Biochemist: How does a small protein grip a surface that mixes greasy side chains, charges and exposed backbone? That is the problem at this site on a bacterial pyruvate/ketoisovalerate oxidoreductase catalytic domain-containing protein.

The target sequence is: MITTWKTIIAGFGGQGVLTIGRMLAYAGMIEGKDVTFIPSYGAEMRGGTANCSTIVSDQPISNPIVSVPNLVAAMNLQSLHKFEKTLESGMFLFYNTSVIPETPKRTDIQIIPVDANRIASDIGAPRSANIVMLGAIVRKTKLLKAESVEGALAKEFYGAKAELLPKNVEALYAGEKYL

The starting minibinder, 68 residues long, is: SARRRFLSRFWEHLNEATDLAGEVAARRRAAGASEDEAQEAVIQVFADQFERFDQREEIRRLLRAIAQ

Structural biologist: The binder lays two helices across the target's helices, strands and loops. All structures and binding effects here are computed, not measured. Each mutant is built on the best design so far and compared with it.

Biochemist: If the binder carried Leu14 to Lys, would its predicted binding get stronger?

Structural biologist: No, it is predicted to weaken sharply. Leu14, on the first helix, rests against the target's Arg22 and Phe37; with lysine, the binder cannot be placed reliably. Burying a charge beside that arginine is probably costly.

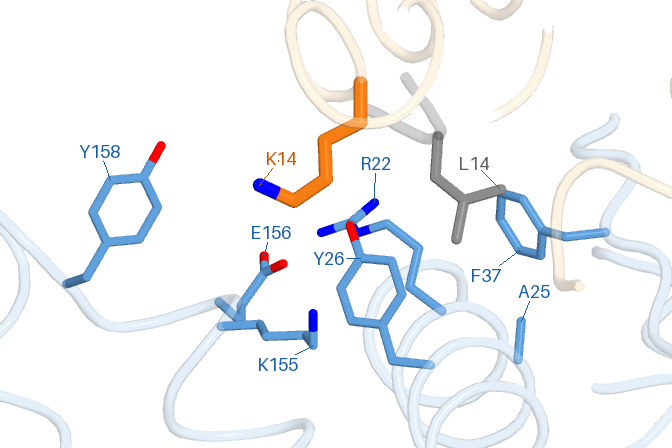
Leu14 to Lys, with the old side chain gray, the new one orange, and target residues including Arg22 and Phe37 blue. The close-ups each come from a single predicted structure, whose polar contacts are dashed; only those that persist from model to model count as bonds in the text.

Biochemist: Judge the Phe50 to Trp mutant: does predicted binding drop?

Structural biologist: No, it holds steady. Phe50, on the second helix, only grazes the target's Val35. The larger ring settles against that valine without evident benefit, so we keep the starting design.

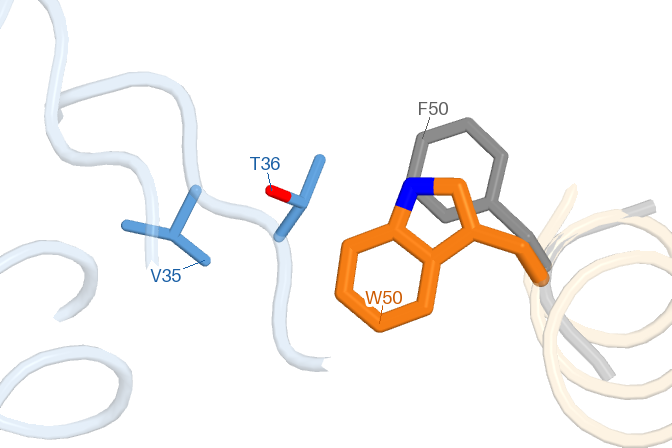
Phe50 to Trp, with the target's Val35 and Thr36.

Biochemist: Does the mutant with Leu14 to Phe and Arg29 to Asp hold on more tightly?

Structural biologist: Seemingly not; its predicted grip loosens greatly. Leu14 normally meets the target's Arg22 and Phe37, while Arg29, further along that helix, hydrogen-bonds to the target's Gly42 backbone and touches Ala43. No trustworthy arrangement emerges for the mutant, and either mutation could be responsible.

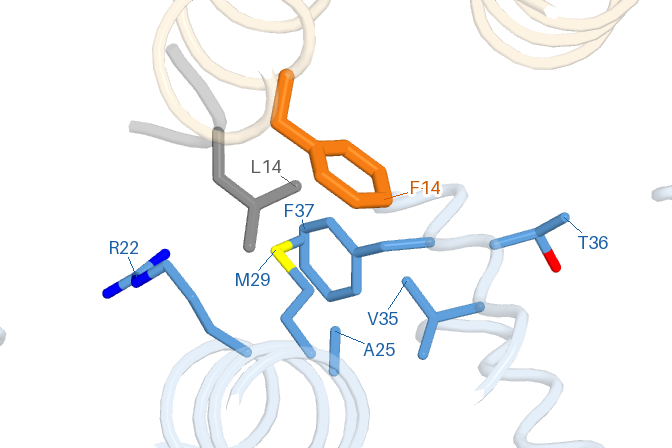
Leu14 to Phe, with target residues including Arg22 and Phe37.

Biochemist: If the binder carried Phe46 to Met, would binding get stronger?

Structural biologist: Yes, it is predicted to strengthen. Phe46, on the second helix, lies against the target's Phe37 and Pro39. Methionine keeps both and adds Ile38, perhaps because a flexible chain follows the strand better than a rigid ring. The gain comes even though the binder's Ala25, Arg29 and Arg56 lose packing against the target's Tyr41, Ala43 and Asp34, respectively. Met46 is carried forward.

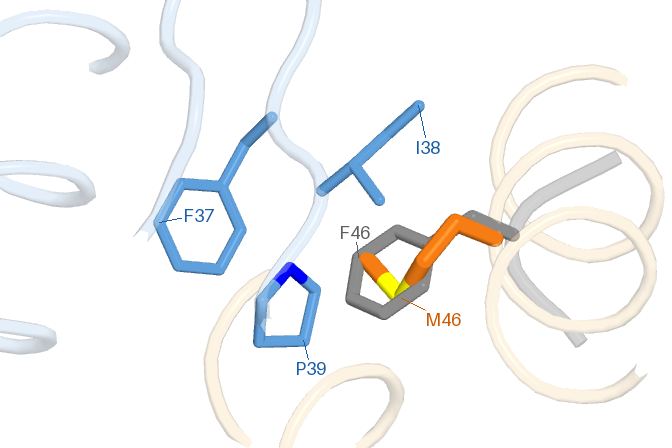
Phe46 to Met, with the target's Phe37, Ile38 and Pro39.

Biochemist: Judge Arg3 to Lys together with Arg29 to Tyr: does predicted binding drop?

Structural biologist: No, it climbs. Lys3, early in the first helix, preserves arginine's hydrogen bond to the target's Ile30 backbone. Arg29 by now bonds to the target's backbone at Tyr41 and Gly42; tyrosine keeps the Tyr41 bond and lies against Gly42, Ala43 and Met45. The target's Tyr41 regains the binder's Ala25 but loses its Val42, and the binder's Glu35 nears the target's like-charged Glu44. Covering the loop with a ring may explain the gain, though neither mutation is tested alone. Both are kept.

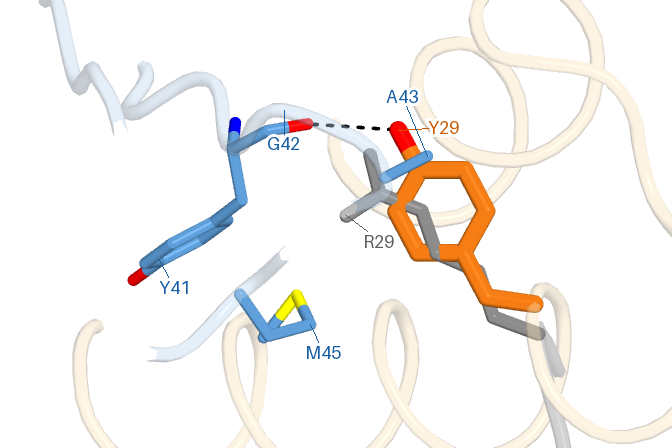
Arg29 to Tyr, with the target's Tyr41, Gly42, Ala43 and Met45.

Biochemist: Does the Ala26 to Ile mutant hold on more tightly?

Structural biologist: Seemingly not; its modelled grip loosens. Ala26, on the first helix, just brushes the target's Met45, and isoleucine makes fuller contact. The binder's Gln55 also reaches the target's Met29, but Lys3 loses its bond to the target's Ile30. The added bulk may shift the helix, and alanine stays.

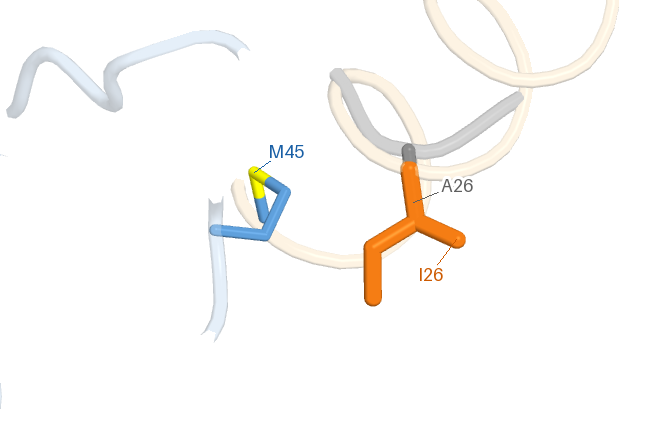
Ala26 to Ile, with the target's Met45.

Biochemist: If the binder carried Phe50 to Arg, would predicted binding get stronger?

Structural biologist: Yes, it would. In the best design so far, Phe50 leans on the target's Thr36; arginine instead hydrogen-bonds to the target's Val35 backbone. Since tryptophan brings no gain, this strand may prefer a long, polar side chain to a ring. Arg50 is carried forward.

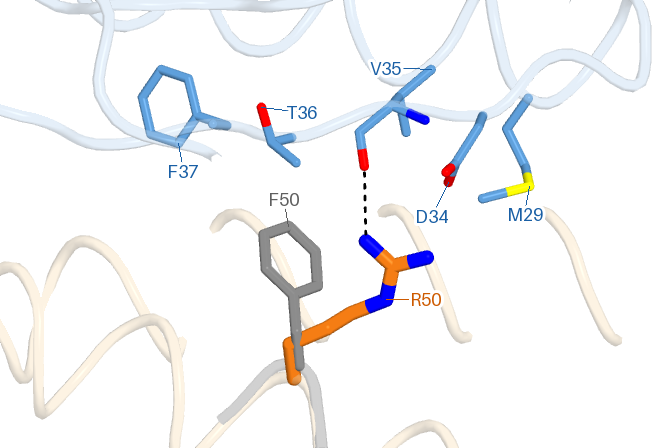
Phe50 to Arg, with target residues including Asp34, Val35 and Thr36.

Biochemist: Judge the Gln39 to His mutant: does binding drop?

Structural biologist: No, it holds steady in the prediction. Gln39, on the second helix, hydrogen-bonds to the target's Ser40 and Pro39 backbone. Histidine keeps only the packing against Ser40, suggesting that those bonds add little overall. Glutamine stays.

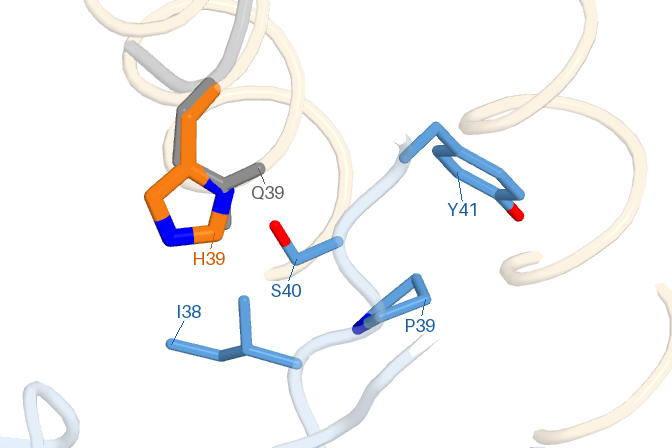
Gln39 to His, with target residues including Pro39 and Ser40.

Biochemist: Does the Glu35 to Pro mutant hold on more tightly?

Structural biologist: Seemingly not; its predicted grip stays similar. Glu35, early in the second helix, bonds to the target's Ala43 backbone but sits near its negative Glu44. Proline makes no lasting contact, so losing a bond and relieving a repulsion may cancel. It is not adopted.

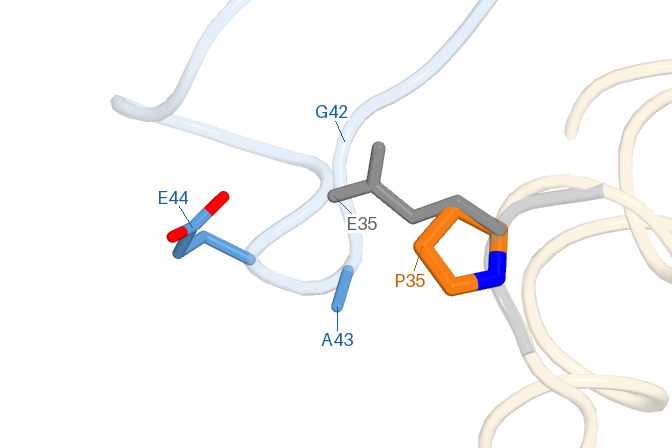
Glu35 to Pro, with the target's Gly42, Ala43 and Glu44.

Biochemist: If the binder carried Asn15 to Gln, would binding get stronger?

Structural biologist: No, it is expected to stay about the same. From the first helix, either amide touches and hydrogen-bonds to the target's Arg22. The extra length seems to add nothing, and asparagine remains.

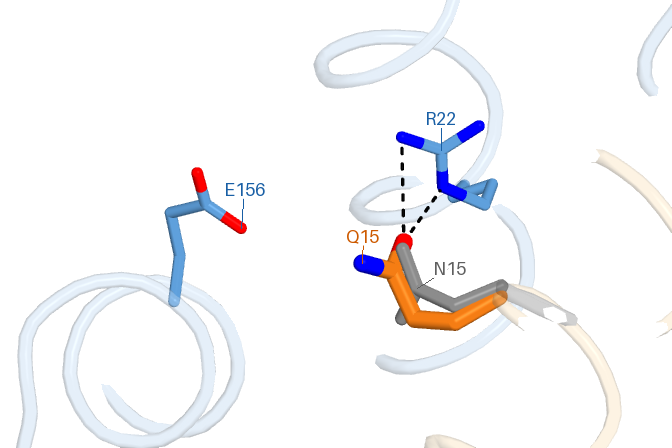
Asn15 to Gln, with the target's Arg22 and Glu156.

Biochemist: Judge the Glu35 to Tyr mutant: does computed binding drop?

Structural biologist: No, it holds steady. Tyrosine trades the bond to the target's Ala43 for one to its Ser40 and removes the charge near its Glu44. The exchange looks even, so glutamate stays.

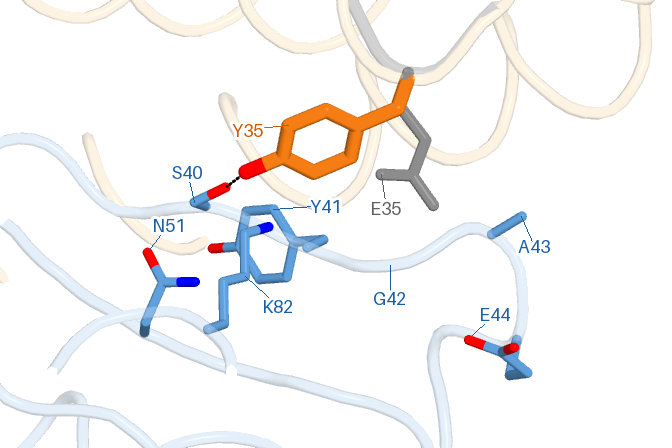
Glu35 to Tyr, with target residues including Ser40, Ala43 and Glu44.

Biochemist: Does the mutant with Leu14 to Tyr and Gly22 to Asn hold on more tightly?

Structural biologist: Seemingly not; its predicted grip is far looser. Leu14 now nestles among the target's Arg22, Tyr26 and Phe37. Tyrosine meets the target's Ala25 and Phe37 and bonds to the latter's backbone, but leaves Arg22 and Tyr26. On the same helix, Asn22 rests on the target's Tyr41, which glycine hardly reaches, while Thr18 loses its bond and packing with the target's Arg22. An oversized ring at position 14 is a plausible cause, though the mutations are not separated.

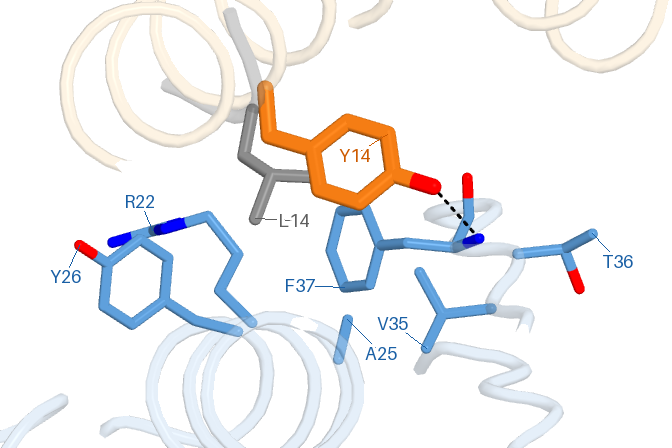
Leu14 to Tyr, with target residues including Arg22, Ala25, Tyr26 and Phe37.

Biochemist: If the binder carried Phe6 to Tyr, would predicted binding get stronger?

Structural biologist: No, it would stay about the same. Either ring at this first-helix position lies against the target's Met29, and the hydroxyl finds no new partner. Phenylalanine stays.

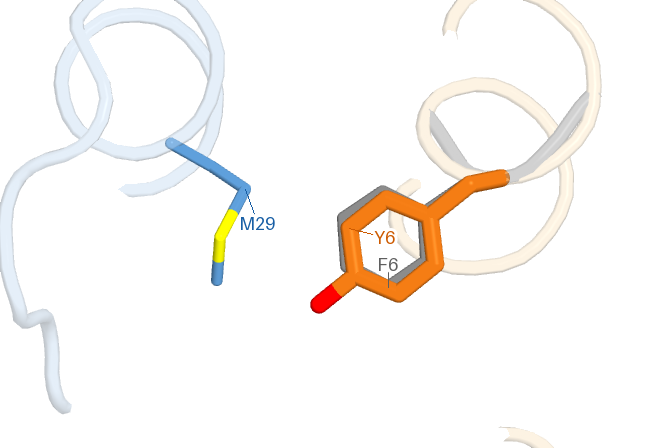
Phe6 to Tyr, with the target's Met29.

Biochemist: Judge Tyr29 to Leu combined with Arg50 to Phe: does predicted binding drop?

Structural biologist: Yes, it drops steeply. Leucine touches the target's Met45 but gives up the Tyr41 backbone bond and the packing over Gly42 and Ala43. Phenylalanine returns to the target's Thr36 and cannot bond to Val35. Reversing the gain at position 50 probably contributes, but each mutation's share is unknown.

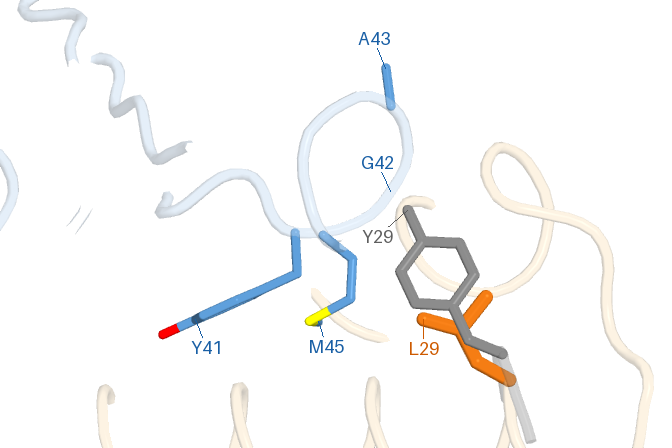
Tyr29 to Leu, with the target's Tyr41, Gly42, Ala43 and Met45.

Biochemist: Does the mutant with Phe10 to Val and Trp11 to Phe hold on more tightly?

Structural biologist: Seemingly not; its modelled grip loosens greatly. Both first-helix side chains shrink. Val10 keeps the target's Met29 but loses Tyr26 and Val35; Phe11 keeps the target's Tyr26, Lys155 and Glu156 but loses Arg22 and Met23. The binder's Phe6 also leaves the target's Met29, and the target's Arg22 loses its packing with binder Leu14 and its bond to binder Thr18. Together, the smaller residues probably leave this patch underfilled.

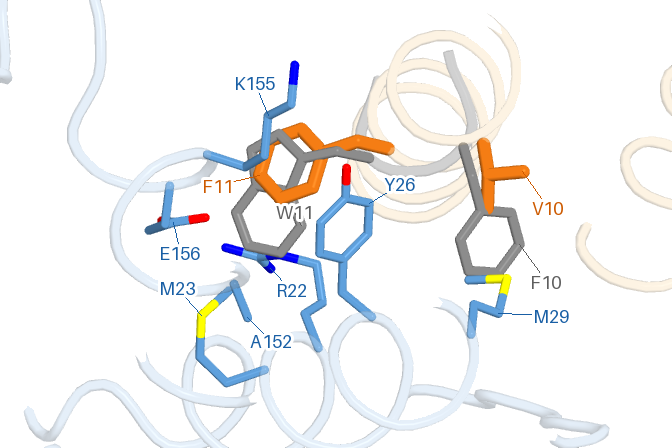
Phe10 to Val and Trp11 to Phe, with target residues including Arg22, Met23, Tyr26 and Met29.

Biochemist: If the binder carried Arg50 to Lys, would binding get stronger?

Structural biologist: No, it is predicted to stay about the same. Lysine loses the bond to the target's Val35 and forms no persistent contact, so that bond alone cannot explain arginine's advantage over phenylalanine. Positive charge near the target's Asp34 might matter, but the contacts do not establish it. Arginine stays.

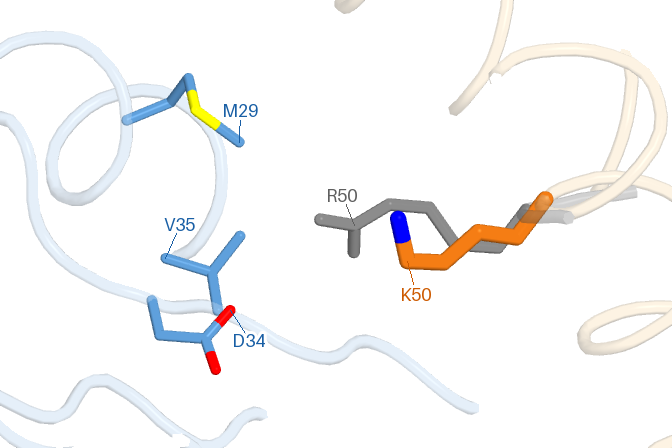
Arg50 to Lys, with the target's Met29, Asp34 and Val35.

Biochemist: Judge the Gly22 to Phe mutant: does predicted binding drop?

Structural biologist: No, it holds steady. Where glycine skims the target's Tyr41, the ring contacts Tyr41, Met45 and Arg46. The binder's Thr18 meanwhile loses packing against the target's Arg22, which may offset that. Glycine remains.

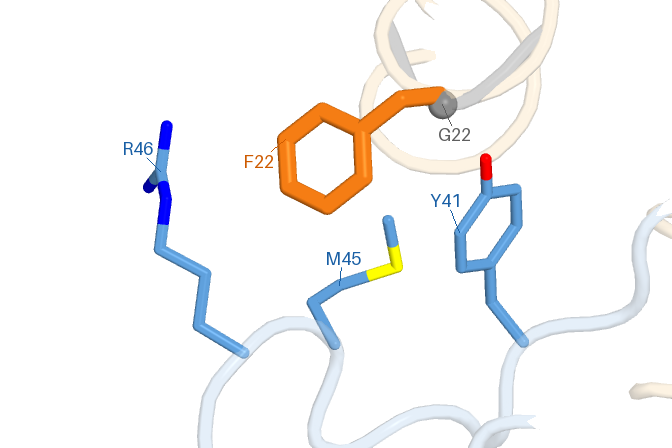
Gly22 to Phe, with the target's Tyr41, Met45 and Arg46.

Biochemist: Which design comes out best overall?

Structural biologist: The one carrying Arg3 to Lys, Arg29 to Tyr, Phe46 to Met and Phe50 to Arg. It is predicted to bind far better than the starting design, with a confidently modelled interface.

Its sequence is: SAKRRFLSRFWEHLNEATDLAGEVAARRYAAGASEDEAQEAVIQVMADQRERFDQREEIRRLLRAIAQ

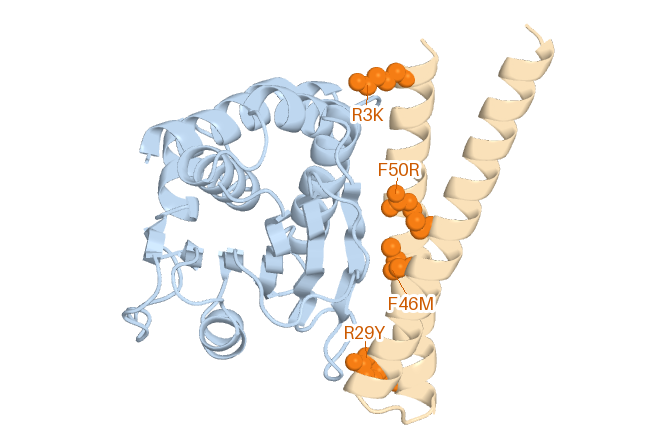
The whole final complex, with the target pale blue, the binder pale orange and the side chains that differ from the start as orange spheres.

Biochemist: So what does this target want from a binder?

Structural biologist: The predictions favor a hydrophobic face on the first helix, with large rings at positions 10 and 11 and leucine at 14, covering the target around Arg22, Tyr26, Met29 and Phe37. They favor flexible methionine at 46, along the target's Phe37 to Pro39 strand, and a long, positive side chain at 50. Tyrosine at 29 appears to suit the target's Tyr41 to Ala43 stretch, although its gain comes paired with the binder's Lys3. Binder positions 6, 15, 35 and 39 tolerate the replacements tried, as 22 tolerates phenylalanine, without improving.

The predictions argue against lysine at 14, isoleucine at 26 and shrinking 10 and 11 together. Rings at 14 and aspartate or leucine at 29 are also suspect, though they appear only in double mutants. A new contact is no guarantee of stronger predicted binding, so weigh it against what the rest of the interface gives up.